The target is an HNH domain-containing protein from Faecalibaculum rodentium, possibly a single domain of it: MKYGYCFLCGKWSLLERHHIFGGAYRKKSEKYGLVVDLCGIECHREGPNAAHRNKETMDKLHQYGQKKYMCEHNANIDEFRQEFGKNYL

The starting binder was a nanobody: EVQLVESGGGLVQAGESLRLSCAASGSIEFFRSLGWYRQPPGKQREGVAAIYPIGFTSYAESVKGRFAISKANAKNTVYLQMNSLRPEDTAVYYCKVLKDGVEYWGQGTQVTVSS

Folding the sequences together gives this model.
């Protein structure tokens, strides 16, 4: 729990960590730095564009995370799918 | 080191439109934020618009509904579409990016709006 600038909206606020790929892939998201800091109410849980309430936001976060992984590891889509189970692009 | 080059400024009449471009020397896809600032004559630099990694935007109240920020990752370019320009929009417009905790600024492009 820390203050900083929200990854989605840029506002200075108390931040919550959001693992881009959750569930079975939460540890992999942590391992590969696929974690973003979001303001807790507006962007993480409850606002109209919050990751947990807005499919478009979640889809965009998944796409961002996949592109980041592929860039940092020089991985193609098939290699990403092997690691994370699905192609989000 | 990121280099930023603004273009698209000029002299226009009130009510007209301009589109500013900011070309980056490298990939902009994973920058923490990209934005436009402006410095009116004799005043402090002020924020105009920002775009964040997955496309959320923010705007100064004075430009909402008239200006639109966007980016093209394939071209490493951020844009500012400025519609319904007013004399008070006259300023040097600067592109800024935030990467790895470091701010990078362009040299600026002059926008002058005559009445």
């Amino acid at each position: 729990m820390k203050y900083g600038y929200c990854f989605l909206c840029g506002k200075w606020s108390l931040l919550e960590r959001h693992h881009i790929f959750g569930g079975a892939y939460r540890k992999k998201s942590e391992k590969y730095g696929l974690v973003v800091d979001l303001c807790g109410i507006e962007c993480h849980r409850e606002g109209p564009n919050a990751a947990h309430r807005n499919k478009e936001t979640m889809d965009k976060l998944h796409q961002y995370g996949q592109k980041k992984y592929m860039c940092e590891h020089n991985a193609n889509i098939d290699e990403f799918r092997q690691e994370f189970g699905k192609n989000y692009l | 080191e990121v280099q930023l080059v603004e273009s698209g400024g000029g002299l226009v009449q009130a009510g007209e439109s301009l589109r500013l471009s900011c070309a980056a020397s490298g990939s902009i896809e994973f920058f923490r934020s990209l934005g436009w600032y402006r410095q009116p004559p004799g005043k402090q630099r002020e924020g105009v618009a920002a775009i964040y990694p997955i496309g959320f935007t923010s705007y100064a109240e004075s430009v909402k509904g008239r200006f639109a920020i966007s980016k093209a990752n394939a071209k490493n370019t951020v844009y500012l579409q400025m519609n319904s320009l007013r004399p008070e929009d006259t300023a040097v417009y600067y592109c800024k990016v935030l990467k790895d905790g470091v701010e990078y600024w362009g040299q600026g492009t002059q926008v002058t709006v005559s009445s």

The site combined a helical face of the target, carrying Lys60, Tyr64, Lys67, Lys68 and Cys71, with the strand and loop running from Tyr5 to Gly10. From the binder's CDR1, Phe30 lay against the helix, Glu29 paired with target Lys67, and Arg32 hydrogen-bonded to the backbone of target Tyr5 and Cys6. From CDR2, Tyr52 and Phe56 met the loop, while Pro53 and Ile54 bridged loop and helix. Residues are numbered sequentially along each chain, without an antibody scheme. Nothing here was measured: every structure and every effect is a prediction.

The first round combined E29D, F30Y, Y52G and I54T, and the predicted effect was negative. No reliable pose emerged. Removing the ring at 52 and making 54 polar probably weakened the packing around target Leu8, though the shorter acid at 29 and the hydroxyl at 30 may also have contributed.

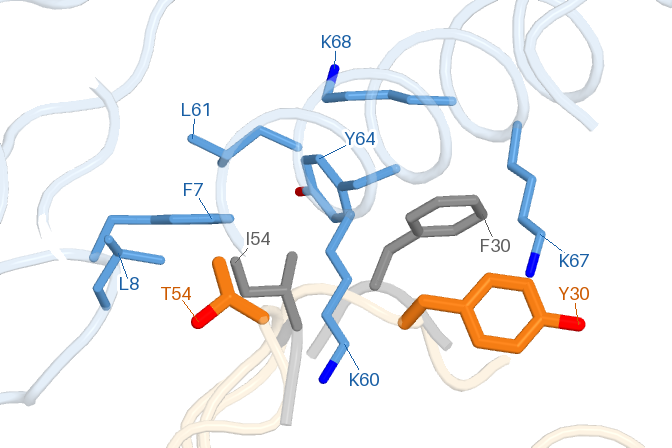
I54T and F30Y on the earlier pose near target Leu8, Tyr64 and Lys67, with old side chains gray, new ones orange and target residues blue. Dashes in these pictures mark polar contacts in a single prediction; the text counts only contacts that most of the models share.

F30I with I54F was predicted to destabilize the complex, and gave no trustworthy pose. Both positions stayed hydrophobic, so shape may have mattered: the ring against target Tyr64 and Cys71 became a branched chain, and the branched chain beside target Leu8 and Leu61 became a ring.

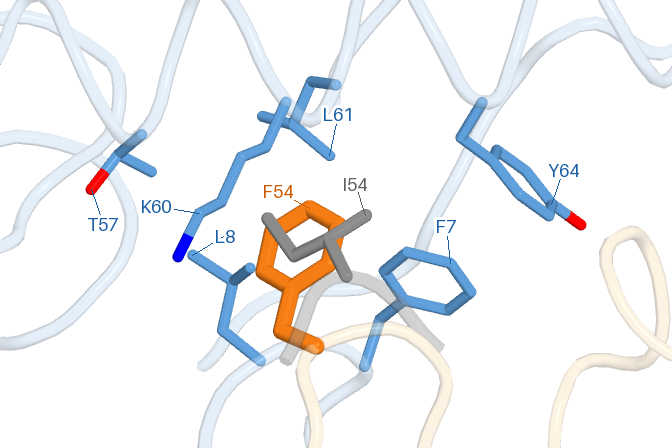
I54F among target Phe7, Leu8, Leu61 and Tyr64.

Next came I54L, F56N, S58N and G101L, and predicted affinity was much higher. Leu54 kept the isoleucine's contacts and added target Phe7. Asn56 gave up packing on target Asn49 but hydrogen-bonded to the backbone of target Leu8, and Asn58 reached the backbone of target Cys9, where serine had made no lasting contact. Leu101 had no steady partner. Amides plausibly suit this loop's exposed backbone, although no change was tested alone. This became the running best.

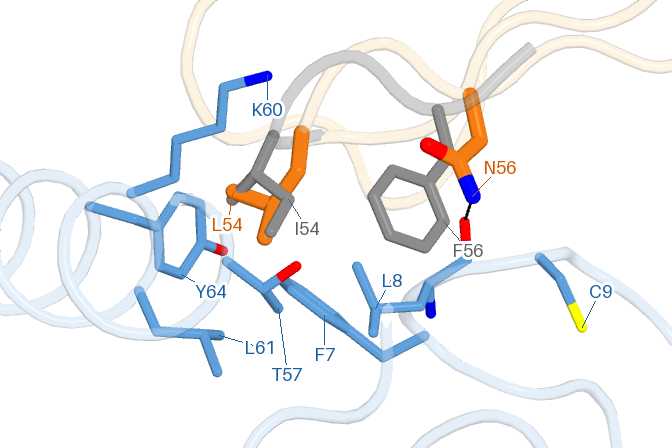
I54L and F56N beside target Phe7, Leu8, Cys9 and Tyr64.

R32A, Y52E, L54V and N56Y together were predicted to be strongly deleterious, leaving the binding mode uncertain. The changes removed the side chains that hydrogen-bonded to target Tyr5, Cys6 and Leu8, shortened the leucine, and replaced the ring against target Cys9 and Gly10 with a charge. Any of these could have been costly.

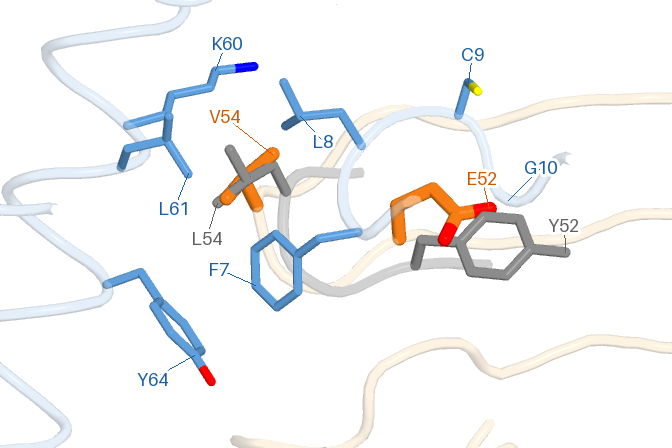
L54V and Y52E near target Leu8, Cys9, Gly10 and Tyr64.

For K99R and D100N, in CDR3, the predicted effect was strongly negative, and the complex could not be modelled with confidence. Neither original residue had touched the target consistently, so the contacts do not explain this.

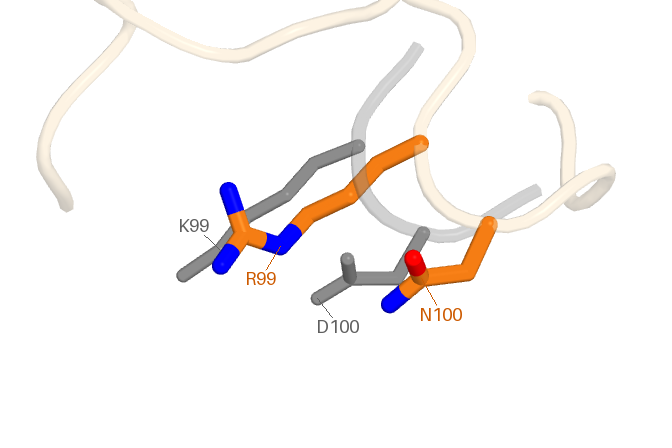
K99R and D100N, with no target residue close enough to draw.

A round of F30Y, P53G and N58D gave much lower predicted affinity and no dependable pose. Glycine removed the proline ring from target Phe7 and Tyr64 and probably loosened CDR2. Aspartate lacks asparagine's hydrogen-bond donor, which may have mattered at the backbone of target Cys9, and tyrosine added a hydroxyl against the helix.

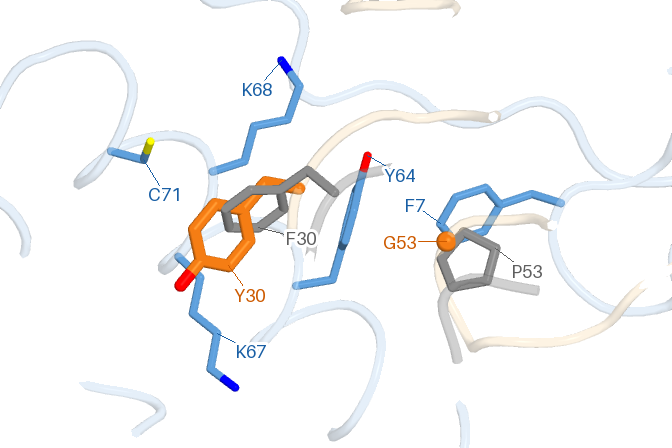
F30Y and P53G near target Phe7, Tyr64, Lys68 and Cys71.

R32L, P53S and N56E were predicted to destabilize the complex severely. With no convincing pose, the likely explanation rests on what was removed: the proline's packing, and the donors at 32 and 56 that could bind the backbone of target Tyr5, Cys6 and Leu8.

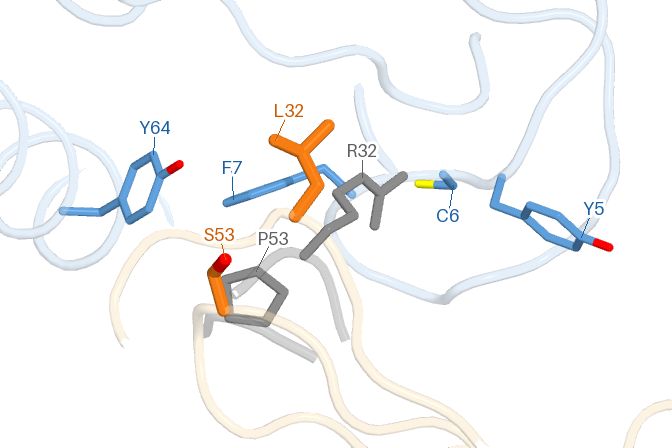
R32L and P53S near target Tyr5, Cys6, Phe7 and Tyr64.

Combining E29S, F30M and N56P was predicted to be highly deleterious, again without a settled pose. Serine could not form the salt bridge to target Lys67, methionine replaced a flat ring on the helix with a flexible chain, and proline had no donor to offer the backbone of target Leu8.

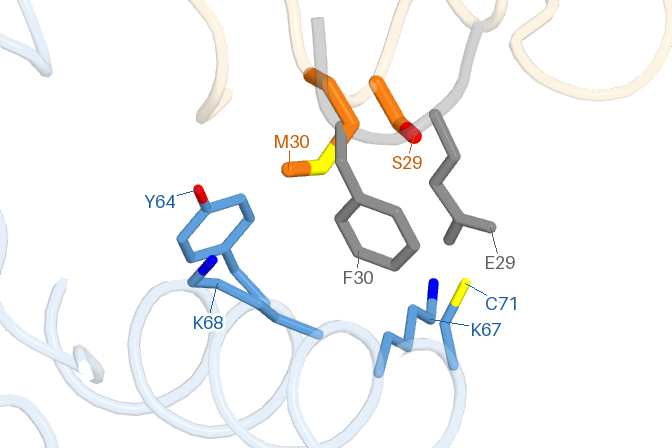
F30M and E29S beside target Tyr64, Lys67, Lys68 and Cys71.

With R32Q, Y52M and K99R, predicted affinity was higher, and the pose shifted. Gln32 stayed on target Phe7 but hydrogen-bonded to the backbone of target Val35 instead of Tyr5 and Cys6. Met52 lay across target Tyr5, Phe7 and Gly10, perhaps fitting between the aromatics better than a rigid ring could. Arg99 made no steady contact.

The shift also brought binder Ala50 and Asn58 onto target Tyr5, with Asn58 now bonding to the backbone of target Gly10, and the binder's Phe30 backbone bonded to target Tyr64. CDR3 now took part, with Asp100 pairing with target Lys68 and Leu101 resting on target Arg17, Val35 and Val36. Binder Glu29 lost its salt bridge, and Leu54 left target Leu8 and Lys60. All three changes were carried into the running best.

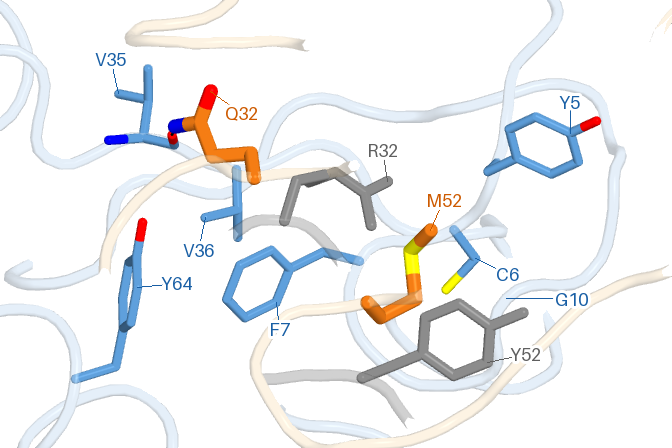
Y52M and R32Q among target Tyr5, Phe7, Gly10 and Val35.

The predicted effect of Q32L, A50N, N58K and L101E was negative. Leu32 kept target Phe7 but could not bond to Val35, Asn50 left target Tyr5, and Lys58 only grazed the region of target Gly10. Glu101 traded the leucine's packing for a salt bridge to target Lys2. The pose moved and binder Glu29 regained target Lys67, but these ion pairs apparently did not make up for the losses, which included the pairing of binder Asp100 with target Lys68.

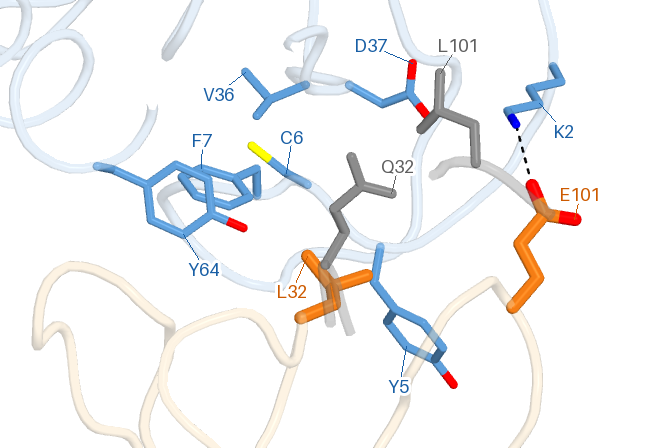
Q32L and L101E near target Lys2, Phe7, Val36 and Asp37.

M52Y, N58S and L101D lowered predicted affinity. Tyr52 returned to target Cys9 and Gly10, while Ser58 and Asp101 found no steady partners. The binder shifted, with Leu54 back on target Leu8, Lys60 and Leu61, and Gln32 off target Phe7 and Val35. This resembled the earlier arrangement, suggesting that the newer one depended on at least one of the replaced residues.

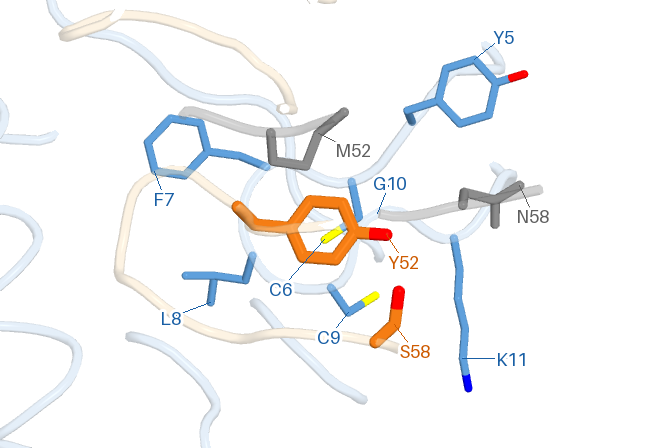
M52Y and N58S along the target segment from Tyr5 to Lys11.

F30Y, P53F, N58D and D100Y were predicted to destabilize the complex greatly. In a displaced pose, Phe53 packed between the target's loop and helix, and Tyr100 lay on target Tyr64, Lys68 and Cys71, where binder Phe30 had been. Tyr30 touched only target Gln63 and Lys67. Asp58 lost contact, and binder Ala50 and Met52 came off target Tyr5. The larger rings seem to have made their contacts at the expense of the overall fit.

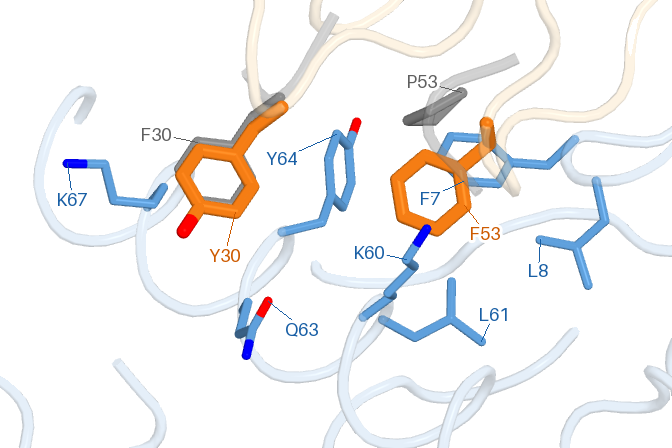
F30Y and P53F near target Phe7, Gln63, Tyr64 and Lys67, with the old binder laid onto the new pose.

F31Y with D100N was predicted to be beneficial. Tyr31 just brushed target Tyr64, where phenylalanine had made no steady contact. Asp100 had paired with target Lys68 but also sat close to the like charge of target Glu72; Asn100 kept a hydrogen bond to the lysine and presumably relieved that repulsion. Both changes joined the running best. D100N and K99R, unfavorable together when CDR3 was out of contact, now coexisted in it, so their effects appear to depend on context.

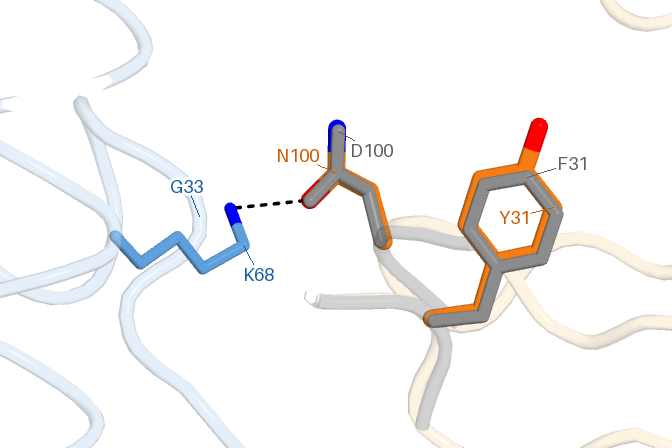
D100N and F31Y, with target Gly33 and Lys68.

Predicted affinity fell sharply with F30Q, Y31S, L54M and L101V, and no credible pose was found. Glutamine removed the ring from the target helix, and valine shortened the side chain that had been lying on target Arg17, Val35 and Asp37. These seem likelier causes than the changes at 31 and 54, where contacts had been sparse.

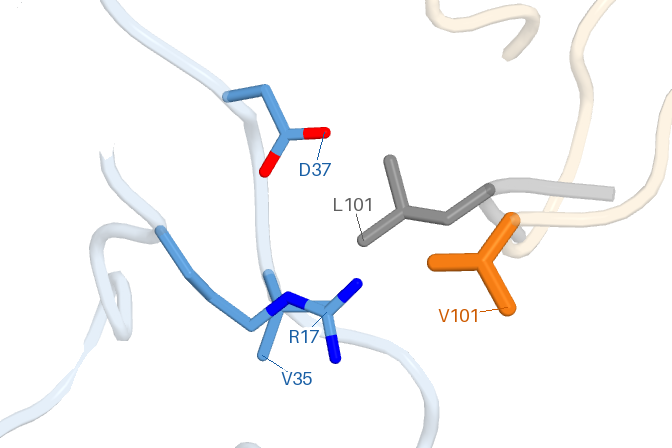
L101V on the earlier pose, beside target Arg17, Val35 and Asp37.

For Y31F, M52Y and L101D, the predicted effect was strongly negative. Phe31 and Asp101 made no lasting contact, and an acid was probably ill suited to a patch containing target Val35 and Asp37. Tyr52 again settled on target Cys9 and Gly10, and binder Gln32 lost target Phe7 and Val35. The same shift had accompanied M52Y and L101D before, which points to that pair without separating them.

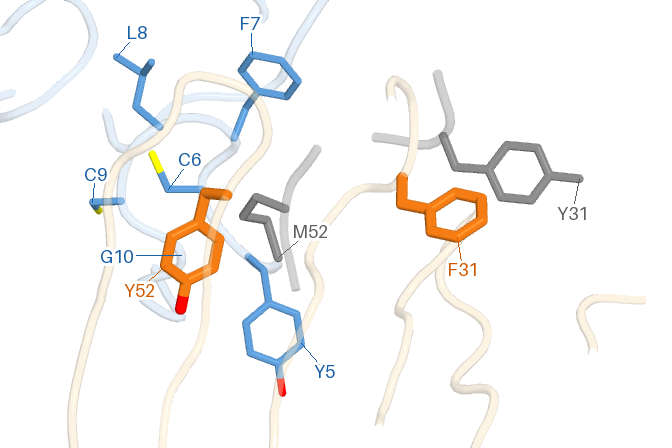
M52Y and Y31F with the target segment from Tyr5 to Gly10.

F30N and N58K were predicted to be severely deleterious, and the pose became unreliable. A small polar side chain at 30 probably could not cover target Tyr64 and Cys71 as the ring had. Lysine at 58 had already failed to reproduce the asparagine's contacts with target Tyr5 and Gly10 in another combination.

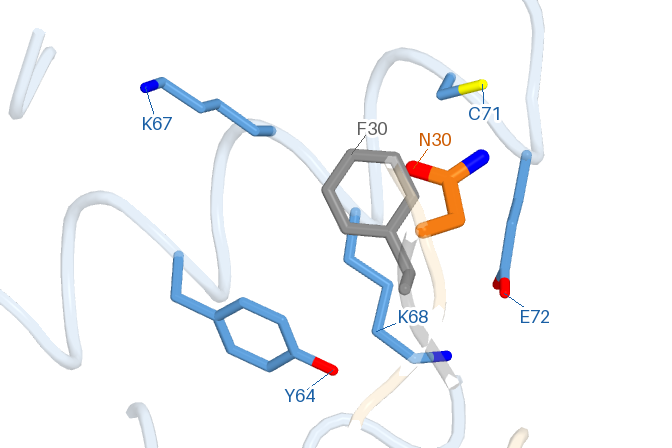
F30N against target Tyr64, Lys67, Lys68, Cys71 and Glu72.

Q32L with T57M gave much lower predicted affinity. Leu32 lost the hydrogen bond to target Val35 and only skimmed Phe7, while Met57 lost the threonine's light touch on target Cys9. The binder shifted, taking Ala50 and Met52 off target Tyr5. The glutamine's bond may help hold the pose, although Met57 could share the blame.

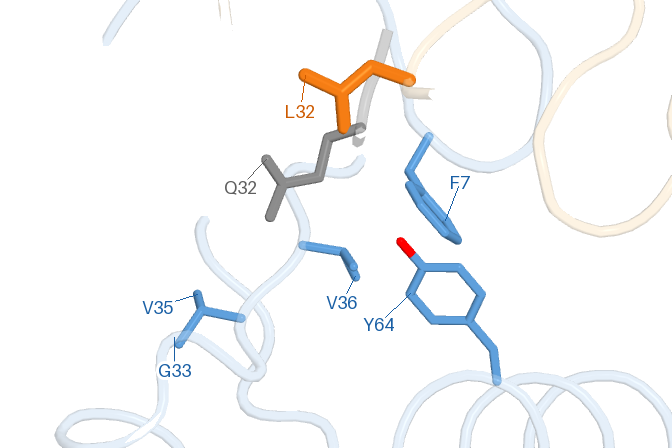
Q32L near target Phe7, Gly33, Val35 and Tyr64.

P53K and T57R were predicted to destabilize the complex markedly, with no well-defined pose. Lysine put a long, charged chain where proline had nestled against target Phe7 and Tyr64, and arginine added bulk and charge near target Cys9. Either could have disturbed the fit of CDR2.

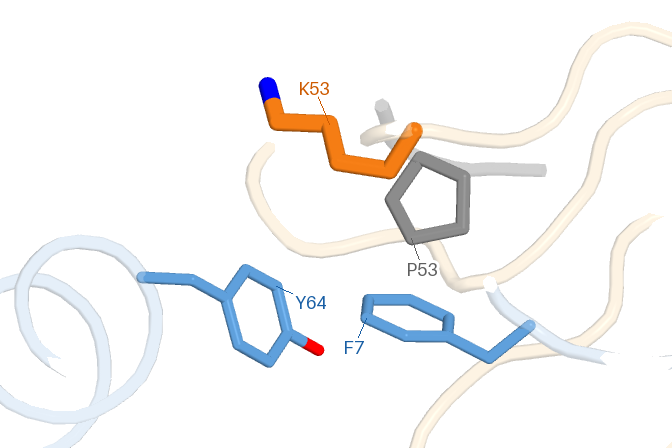
P53K beside target Phe7 and Tyr64.

The best design overall came from the F31Y and D100N round, and also carried R32Q, Y52M, I54L, F56N, S58N, K99R and G101L. Its interface was modelled with confidence, and its predicted affinity was much higher than the starting nanobody's.

Its sequence was: EVQLVESGGGLVQAGESLRLSCAASGSIEFYQSLGWYRQPPGKQREGVAAIMPLGNTNYAESVKGRFAISKANAKNTVYLQMNSLRPEDTAVYYCKVLRNLVEYWGQGTQVTVSS

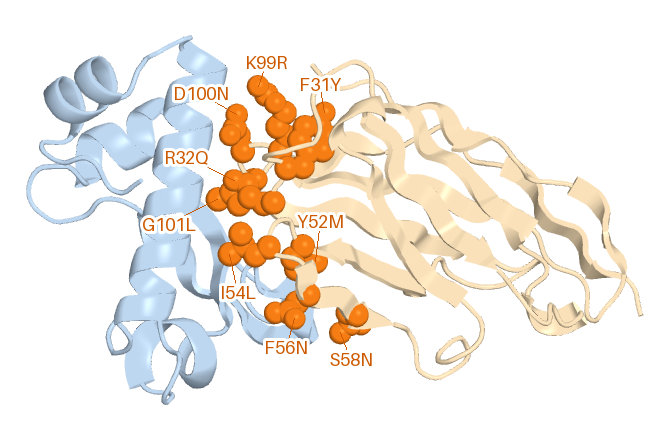
The whole final complex, with the target pale blue, the binder pale orange and side chains that differ from the start as orange spheres.

The predictions favored a binder that covered the target's aromatics closely and hydrogen-bonded to its exposed backbone. The nonpolar side of that fit came from Phe30 on the target helix around Tyr64, a compact Pro53 against target Phe7 and Tyr64, a flexible Met52 across target Tyr5 and Phe7, and a small Ala50 on target Tyr5. Leucines served at 54, beside target Phe7, and at 101, on target Arg17, Val35 and Asp37. The polar side came from neutral amides: Gln32, Asn56 and Asn58 bound the backbone of target Val35, Leu8 and Gly10, respectively, and Asn100 met target Lys68 without bringing an acid near Glu72.

The predictions disfavored every variant that replaced binder Phe30 or Pro53, as well as those with leucine at 32, a return to tyrosine at 52, long side chains at 57, or charges at 56, 58 or 101. Since changes always came in groups, these are preferences for combinations, and the share of any single residue remains an inference.